Student: How does a nanobody grip a surface where acidic side chains, which are costly to strip of water, lie among hydrophobic ones? The target is a DUF3006 family protein from Planococcaceae.

Target: MRDTMTKYTIDRMEDGYYVLLDREDEEQEWLLPVTAVIGDVEEGDIVSVTVCETEENRTYELTRHEEERKAQEDYVRQLLEKLQKKNKKDV

Starting nanobody: QVQLQESGGGLVQAGESLRLSCAASGGTSSLELMGWFRQAPGKEREFVASIRLSDGRRYAMDFVKGRFTISRDNSKNTLYLQMNSLKPEDTAVYYCAASLSASGYPLEGGYDYWGQGTQVTVSS

Predicted structure:
């Protein structure tokens, strides 16, 4: 079994925290303080997390996985197109 | 009136484990959220983890990932925090908290009921 890196979806930003959905445990949400996050990320991004800890600071480097995000967006678009074709019966 | 009673704290060495328990009694059927906070000396109380009672969804600060696990028994009156690989930085008073609402979970002001706390001390 190869499991190289756990990935998360950025679900929302709330009360000064990013809320990450664990893609391997859908009932678990993880909170990261916004002020400790390094990386340009937005809600909906699929990310991996690298923890950088020093004696006084704990920071999080978030790495976006653009190809997985795009694949998810393409899948949703295809579903919507199928629903539109189904709803556009003969006029 | 909901009452919360923590137990399971103590003194341990770095790398060891502790399991905290929180027994809830009183009108517990109205509770929607239960969780744990901690307060180290000289610091503000901080959120650790919580569990939504309706569906078991869990919320946790990333700093406990891989080390702490929140859970409850099937009766839903006892909340647990399993703490593994303890570090001196985990030294704090741990408080059980409960809320009538699921929407305030990382903020201590969103919790309606609080236990008296149990001390966890981790020596190096």
């Amino acid at each position: 079994m190869r499991d190289t890196m756990t990935k998360y979806t950025i679900d929302r930003m709330e009360d000064g925290y990013y809320v990450l959905l664990d893609r391997e445990d859908e009932e678990q949400e993880w909170l990261l303080p916004v002020t400790a996050v390094i990386g340009d990320v937005e809600e909906g991004d699929i990310v991996s997390v690298t923890v950088c800890e020093t004696e006084e600071n704990r920071t999080y480097e978030l790495t976006r996985h653009e190809e997985e995000r795009k694949a998810q967006e393409d899948y949703v678009r295809q579903l919507l197109e199928k629903l539109q074709k189904k709803n556009k019966k003969d006029v | 009136q909901v009452q919360l009673q923590e137990s399971g704290g103590g003194l341990v060495q770095a790398g060891e484990s502790l399991r905290l328990s929180c027994a809830a009694s009183g009108g517990t059927s109205s509770l929607e959220l239960m969780g744990w906070f901690r307060q180290a000396p000289g610091k503000e109380r901080e959120f650790v983890a919580s569990i939504r009672l309706s569906d078991g969804r869990r919320y946790a600060m990333d700093f406990v990932k891989g080390r702490f696990t929140i859970s409850r028994d099937n009766s839903k009156n006892t909340l647990y925090l399993q703490m593994n690989s303890l570090k001196p930085e985990d030294t704090a008073v741990y408080y059980c908290a409960a809320s009538l609402s699921a929407s305030g979970y990382p903020l201590e002001g969103g919790y309606d009921y609080w236990g008296q706390g149990t001390q966890v001390t981790v020596s190096s």

Tutor: We can compare variants, though all structures and outcomes here are computed, not measured, and real binding may differ. Each variant is judged against the parent sequence, meaning the best design so far. Substitutions are always in the binder, and numbering is sequential along each chain, not by an antibody scheme.

Student: What does Y59T in CDR2 do?

Tutor: Predicted affinity is higher. Tyrosine rests against target E29, whereas threonine keeps that contact, hydrogen-bonds to E29 and also touches target L31. Its shorter side chain seems to place a hydroxyl and a methyl where each is useful. T59 joins the parent sequence.

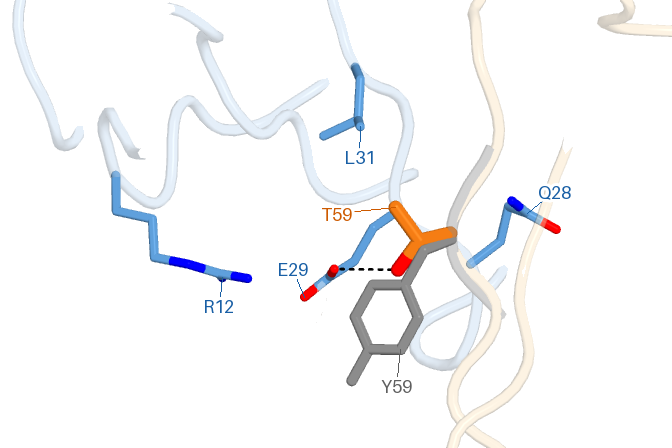
Y59T beside target E29 and L31, with the old side chain gray, the new one orange and target residues blue. The close-ups each come from a single predicted structure, whose polar contacts are dashed; the text goes by what most predictions agree on, which may be fewer bonds.

Student: And G56H with R58W, also in CDR2?

Tutor: The pair is predicted to be very harmful, leaving no reliable pose. G56 only grazes target E27, but binder R58 forms salt bridges with target D25 and E27 and a hydrogen bond to Q28. Losing that charge is the likelier cause, though neither substitution is isolated.

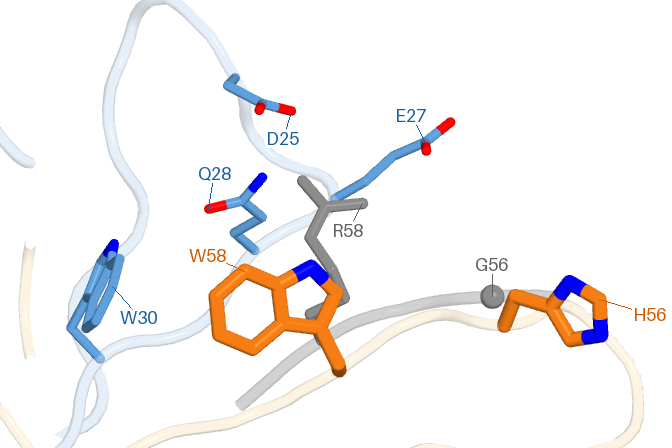
G56H and R58W near target D25, E27 and Q28.

Student: What about R57G and T59N, plus P106Y in CDR3?

Tutor: This variant is predicted to bind far worse. It replaces both R57's salt bridge and T59's hydrogen bond to target E29, along with the proline against target Y17. The binder cannot be placed with confidence, so the blame cannot be divided.

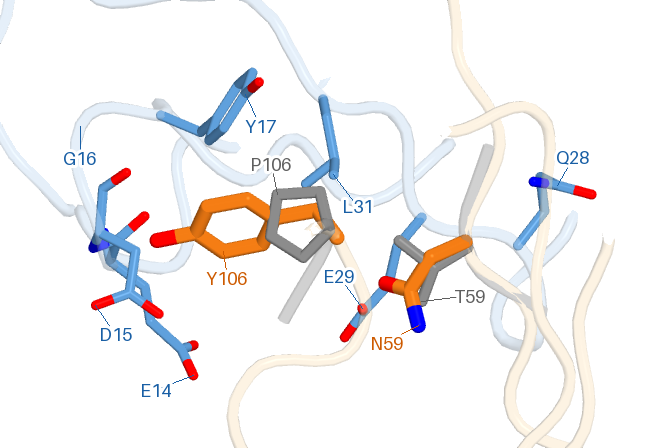
P106Y and T59N, overlaid on the parent pose, near target Y17, E29 and L31.

Student: Suppose T59Y comes with P106N?

Tutor: Predicted affinity is lower. Restoring tyrosine gives up threonine's hydrogen bond to target E29 and its contact with L31, while position 106 shifts from target Y17 to L31. The reversal at 59 could be explanation enough, so asparagine's effect is unclear.

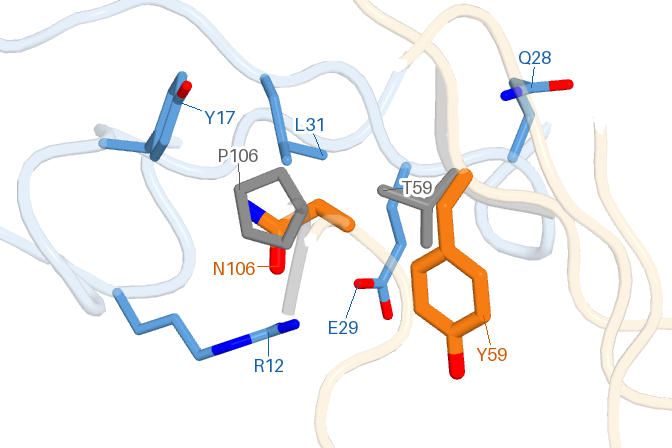
T59Y and P106N near target Y17, E29 and L31.

Student: What does R57N do alone?

Tutor: It is predicted to destabilize the complex. Arginine lies against target E29 and pairs with its charge, while the shorter, neutral asparagine merely brushes target E26 through E29. Reach and positive charge probably both matter here.

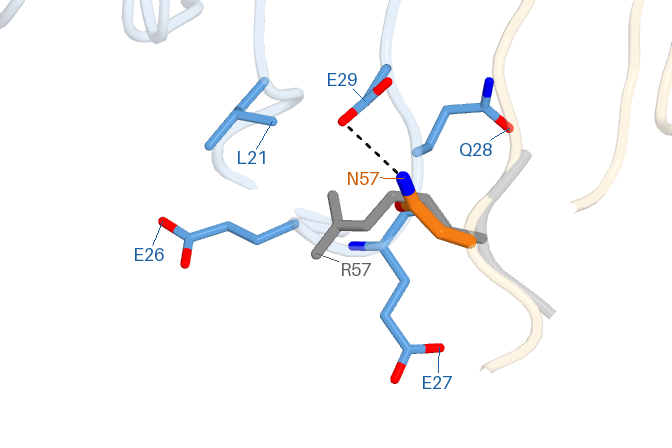
R57N beside target E26, E27, Q28 and E29.

Student: How about R57W with R58G?

Tutor: Predicted affinity is much lower, and no dependable pose emerges. Neither replacement can supply the arginines' salt bridges to target D25, E27 and E29, and glycine may also loosen the binder's backbone.

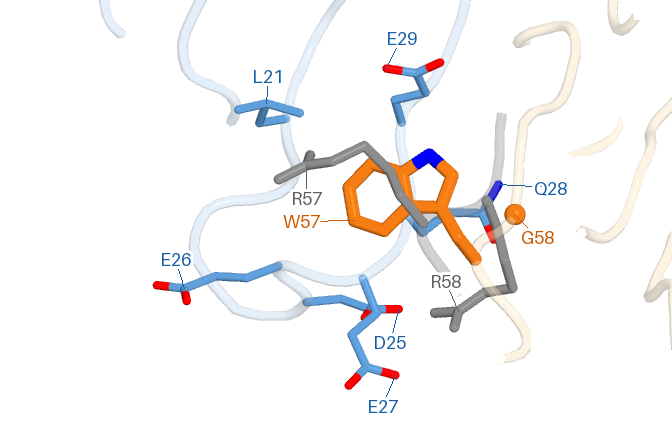
R57W and R58G near target D25, E27 and E29.

Student: And R57S, R58P and T59L together?

Tutor: They are predicted to be very harmful, with the binder's placement uncertain. In the parent sequence, the backbone at 58 hydrogen-bonds to the backbone of target E27 and E29. Proline lacks an amide hydrogen, so it may disrupt this pairing, on top of the loss of two charges and threonine's hydroxyl.

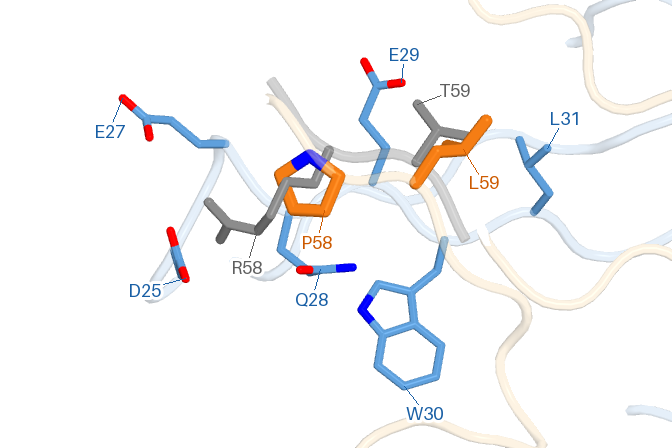
R58P and T59L near target D25, E27, E29 and L31.

Student: What happens with G56L and R58K?

Tutor: The variant is predicted to bind worse. Leucine, like glycine, hardly meets target E27. Lysine keeps the backbone pairing but loses both salt bridges and the hydrogen bond to target Q28. This suggests that arginine's broad guanidinium group offers more than charge, although G56L may contribute.

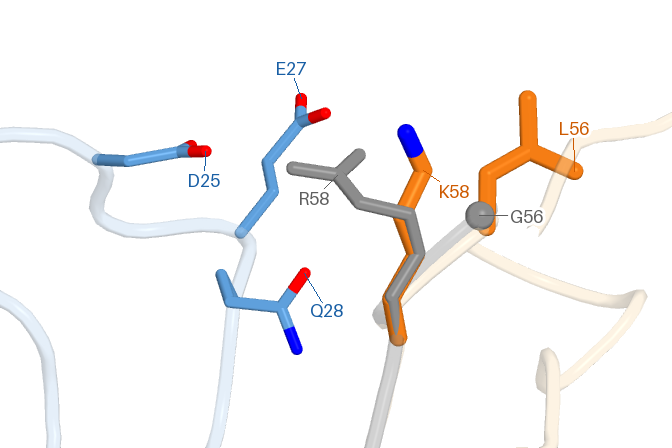
G56L and R58K near target D25, E27 and Q28.

Student: What about A102S and G104H in CDR3?

Tutor: Together they are predicted to be helpful, and both enter the parent sequence. Position 102 has no lasting target contact before or after. Histidine, unlike glycine, leans on target D15 and hydrogen-bonds to it. That plausibly explains the gain, but an indirect effect of serine remains possible.

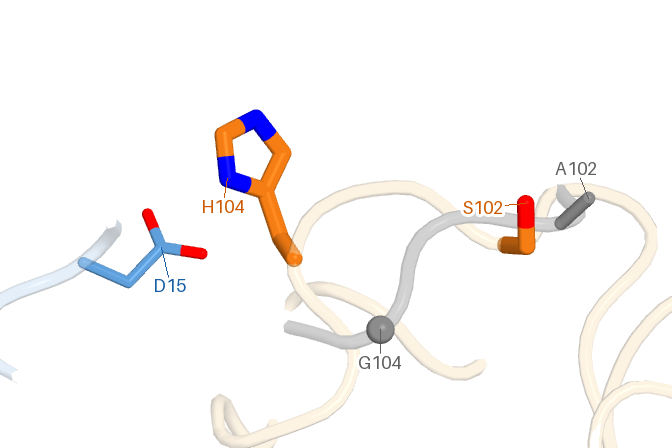
A102S and G104H with target D15, the earlier binder overlaid on the new pose.

Student: How does R57I with R58P fare?

Tutor: It is predicted to bind much worse. Isoleucine still touches target E29, and proline contacts Q28 and keeps a backbone bond to E29. However, the salt bridges from both positions disappear, as does the backbone bond to target E27. Packing apparently cannot compensate.

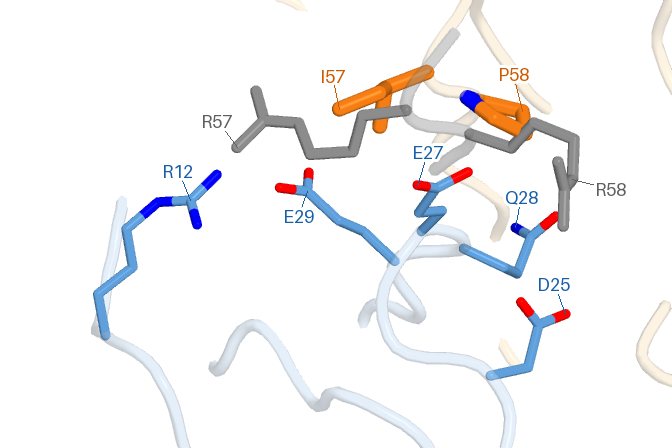
R57I and R58P near target D25, E27, Q28 and E29.

Student: And the polar pair R57Q and R58N?

Tutor: Predicted affinity is far lower. Glutamine touches target E29 and hydrogen-bonds to the backbone of E27, while asparagine retains only the backbone pairing with E29. Neutral amides seem poor substitutes for arginines among these carboxylates.

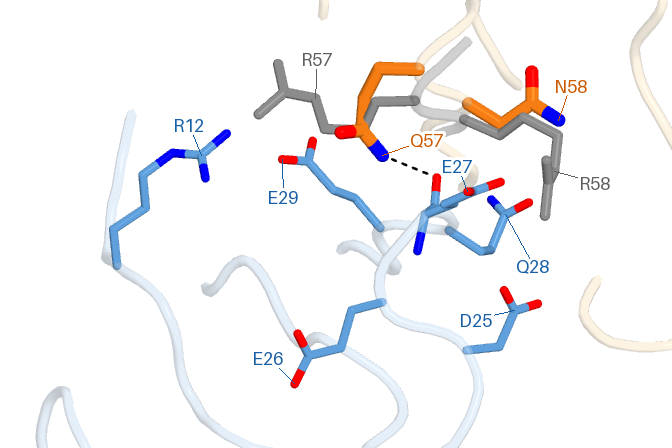
R57Q and R58N near target D25, E27 and E29.

Student: What does Y105D in CDR3 do?

Tutor: It is predicted to be harmful. Tyrosine hydrogen-bonds to target R12 and rests on L31. Aspartate does neither and sits near target D15, which probably repels it. Contacts elsewhere shift too, with both gains and losses.

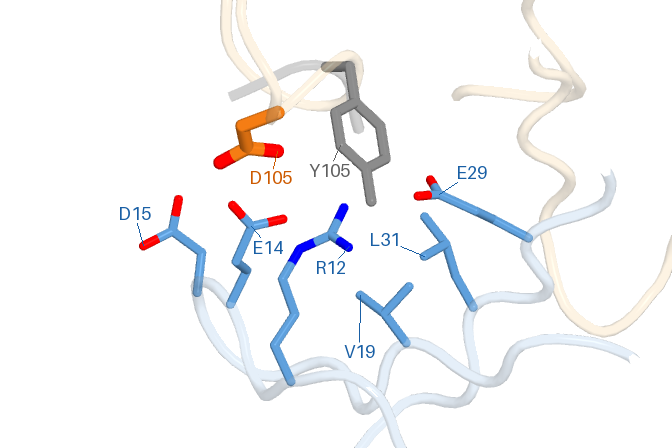
Y105D near target R12, D15 and L31.

Student: Suppose R57Y is paired with H104Y?

Tutor: That is predicted to destabilize the complex greatly. Y57 hydrogen-bonds to target E29 but offers no charge, and Y104 loses histidine's hold on target D15. The damage seems to spread, since salt bridges also vanish between binder R58 and target E27, and between binder D62 and the target's own R58.

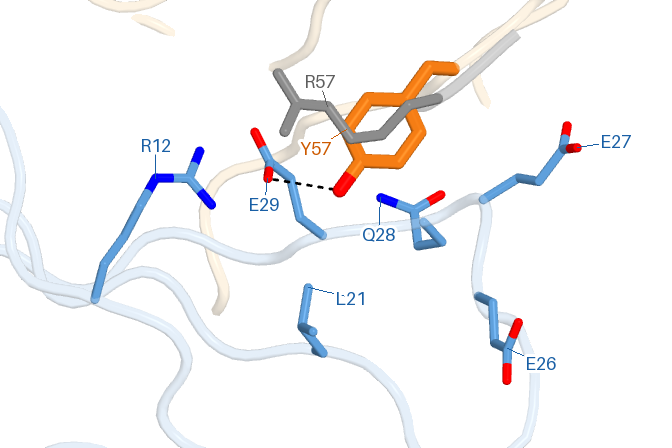
R57Y beside target E27 and E29.

Student: What about L33V in CDR1, with P106A and D112N in CDR3?

Tutor: This variant is predicted to bind better and becomes the parent sequence. The contacts do not explain why. Positions 33 and 112 make no consistent contact with the target, and alanine keeps proline's contact with target Y17, while both it and binder Y105 lose touch with target L31.

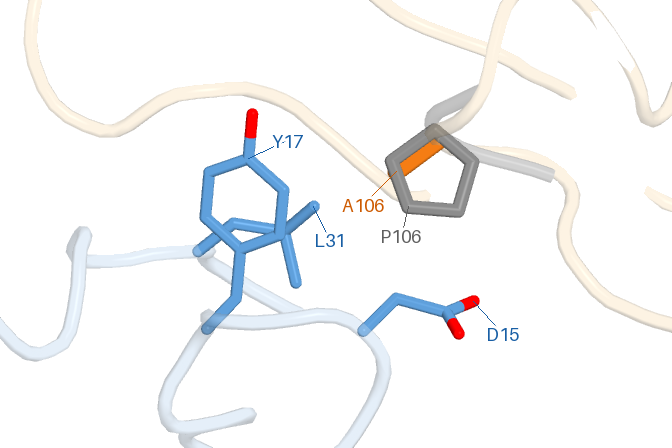
P106A near target Y17 and L31.

Student: And L107E, next door?

Tutor: Predicted affinity is much lower. Leucine sits against target D15, whereas glutamate scarcely reaches it. Repulsion between the two carboxylates, added to the lost packing, is the likely reason.

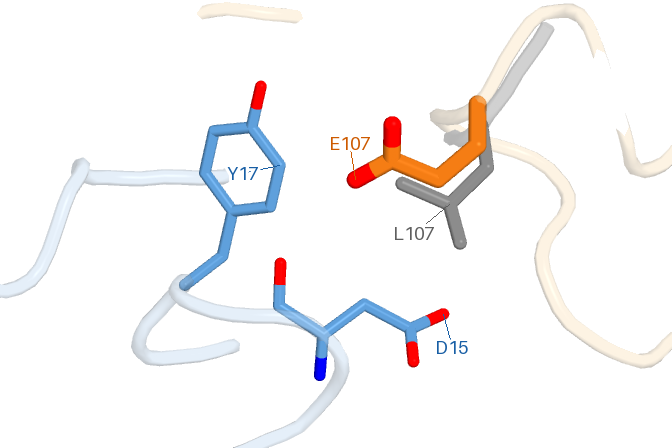
L107E near target D15 and Y17.

Student: What does R58Y do by itself?

Tutor: It is predicted to be harmful. The backbone pairing with target E27 and E29 survives, but the salt bridges to D25 and E27 and the hydrogen bond to Q28 go. As a lone substitution, it is the cleanest evidence that the arginine side chain contributes.

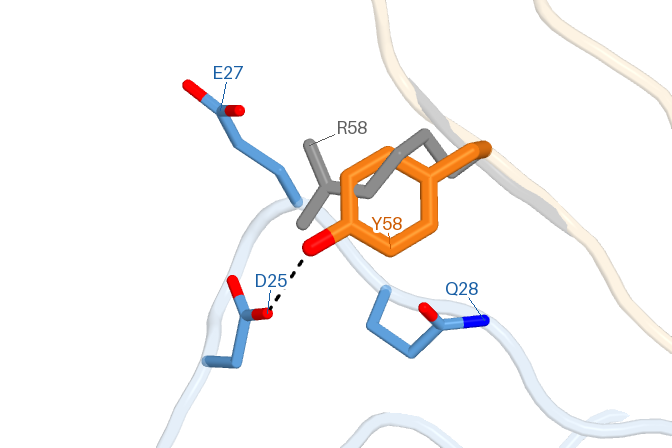
R58Y near target D25, E27 and Q28.

Student: How about T59Y with A106L?

Tutor: The pair is predicted to bind far worse. Leucine reaches target D15 and L31 as well as Y17, but binder positions 59 and 105 both lose hydrogen bonds to target E29, and H104 no longer nestles against D15. Leucine may crowd its loop, compounding the cost of tyrosine at 59.

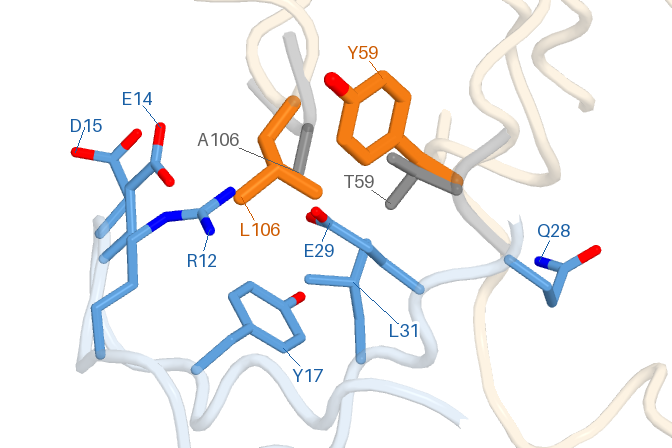
T59Y and A106L near target D15, Y17, E29 and L31.

Student: And R58K, H104K and A106R?

Tutor: They are predicted to destabilize the complex severely. K104 forms a salt bridge with target D15, and R106 with E14 and D15. Yet R106 also approaches the positive target R12, and K58 keeps only a backbone bond to E29. Those costs apparently outweigh the new salt bridges.

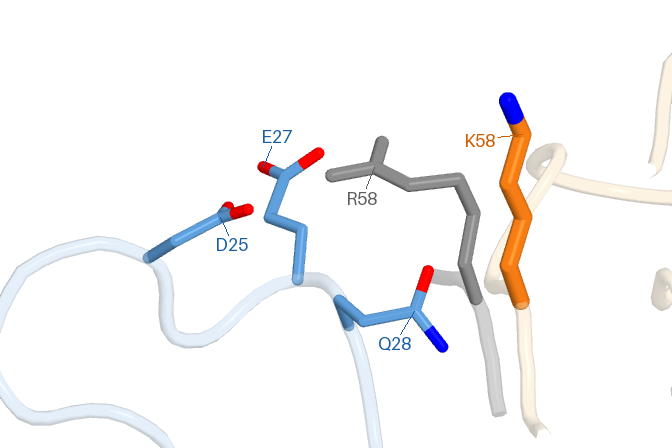
R58K near target D25, E27 and Q28.

Student: Which design comes out best overall?

Tutor: The one carrying L33V, Y59T, A102S, G104H, P106A and D112N. Its predicted affinity is far higher than the starting nanobody's, and its interface is modelled with confidence.

Final nanobody: QVQLQESGGGLVQAGESLRLSCAASGGTSSLEVMGWFRQAPGKEREFVASIRLSDGRRTAMDFVKGRFTISRDNSKNTLYLQMNSLKPEDTAVYYCAASLSSSHYALEGGYNYWGQGTQVTVSS

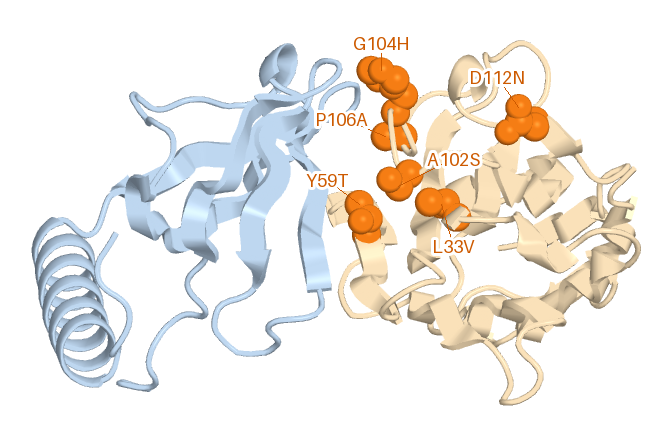
The final complex, with the target pale blue, the binder pale orange and substituted side chains as orange spheres.

Student: So what does this target want from a binder?

Tutor: The predictions favor backbone pairing from binder positions 58, 60 and 62 along target E27 to L31, with R57 and R58 meeting the acidic side chains and a small, hydroxyl-bearing T59 beside them. Binder framework residues F47, M61, F63 and K65 add packing, though no variant probes them.

In CDR3, they favor H104 and L107 against target D15, Y105 hydrogen-bonding to target R12 and E29, and, less certainly, a small residue at 106 against target Y17. They disfavor acidic residues at 105 or 107, tyrosine at 59 and replacing either CDR2 arginine. Even on this acidic surface, positive charge appears to help only where its shape and position fit.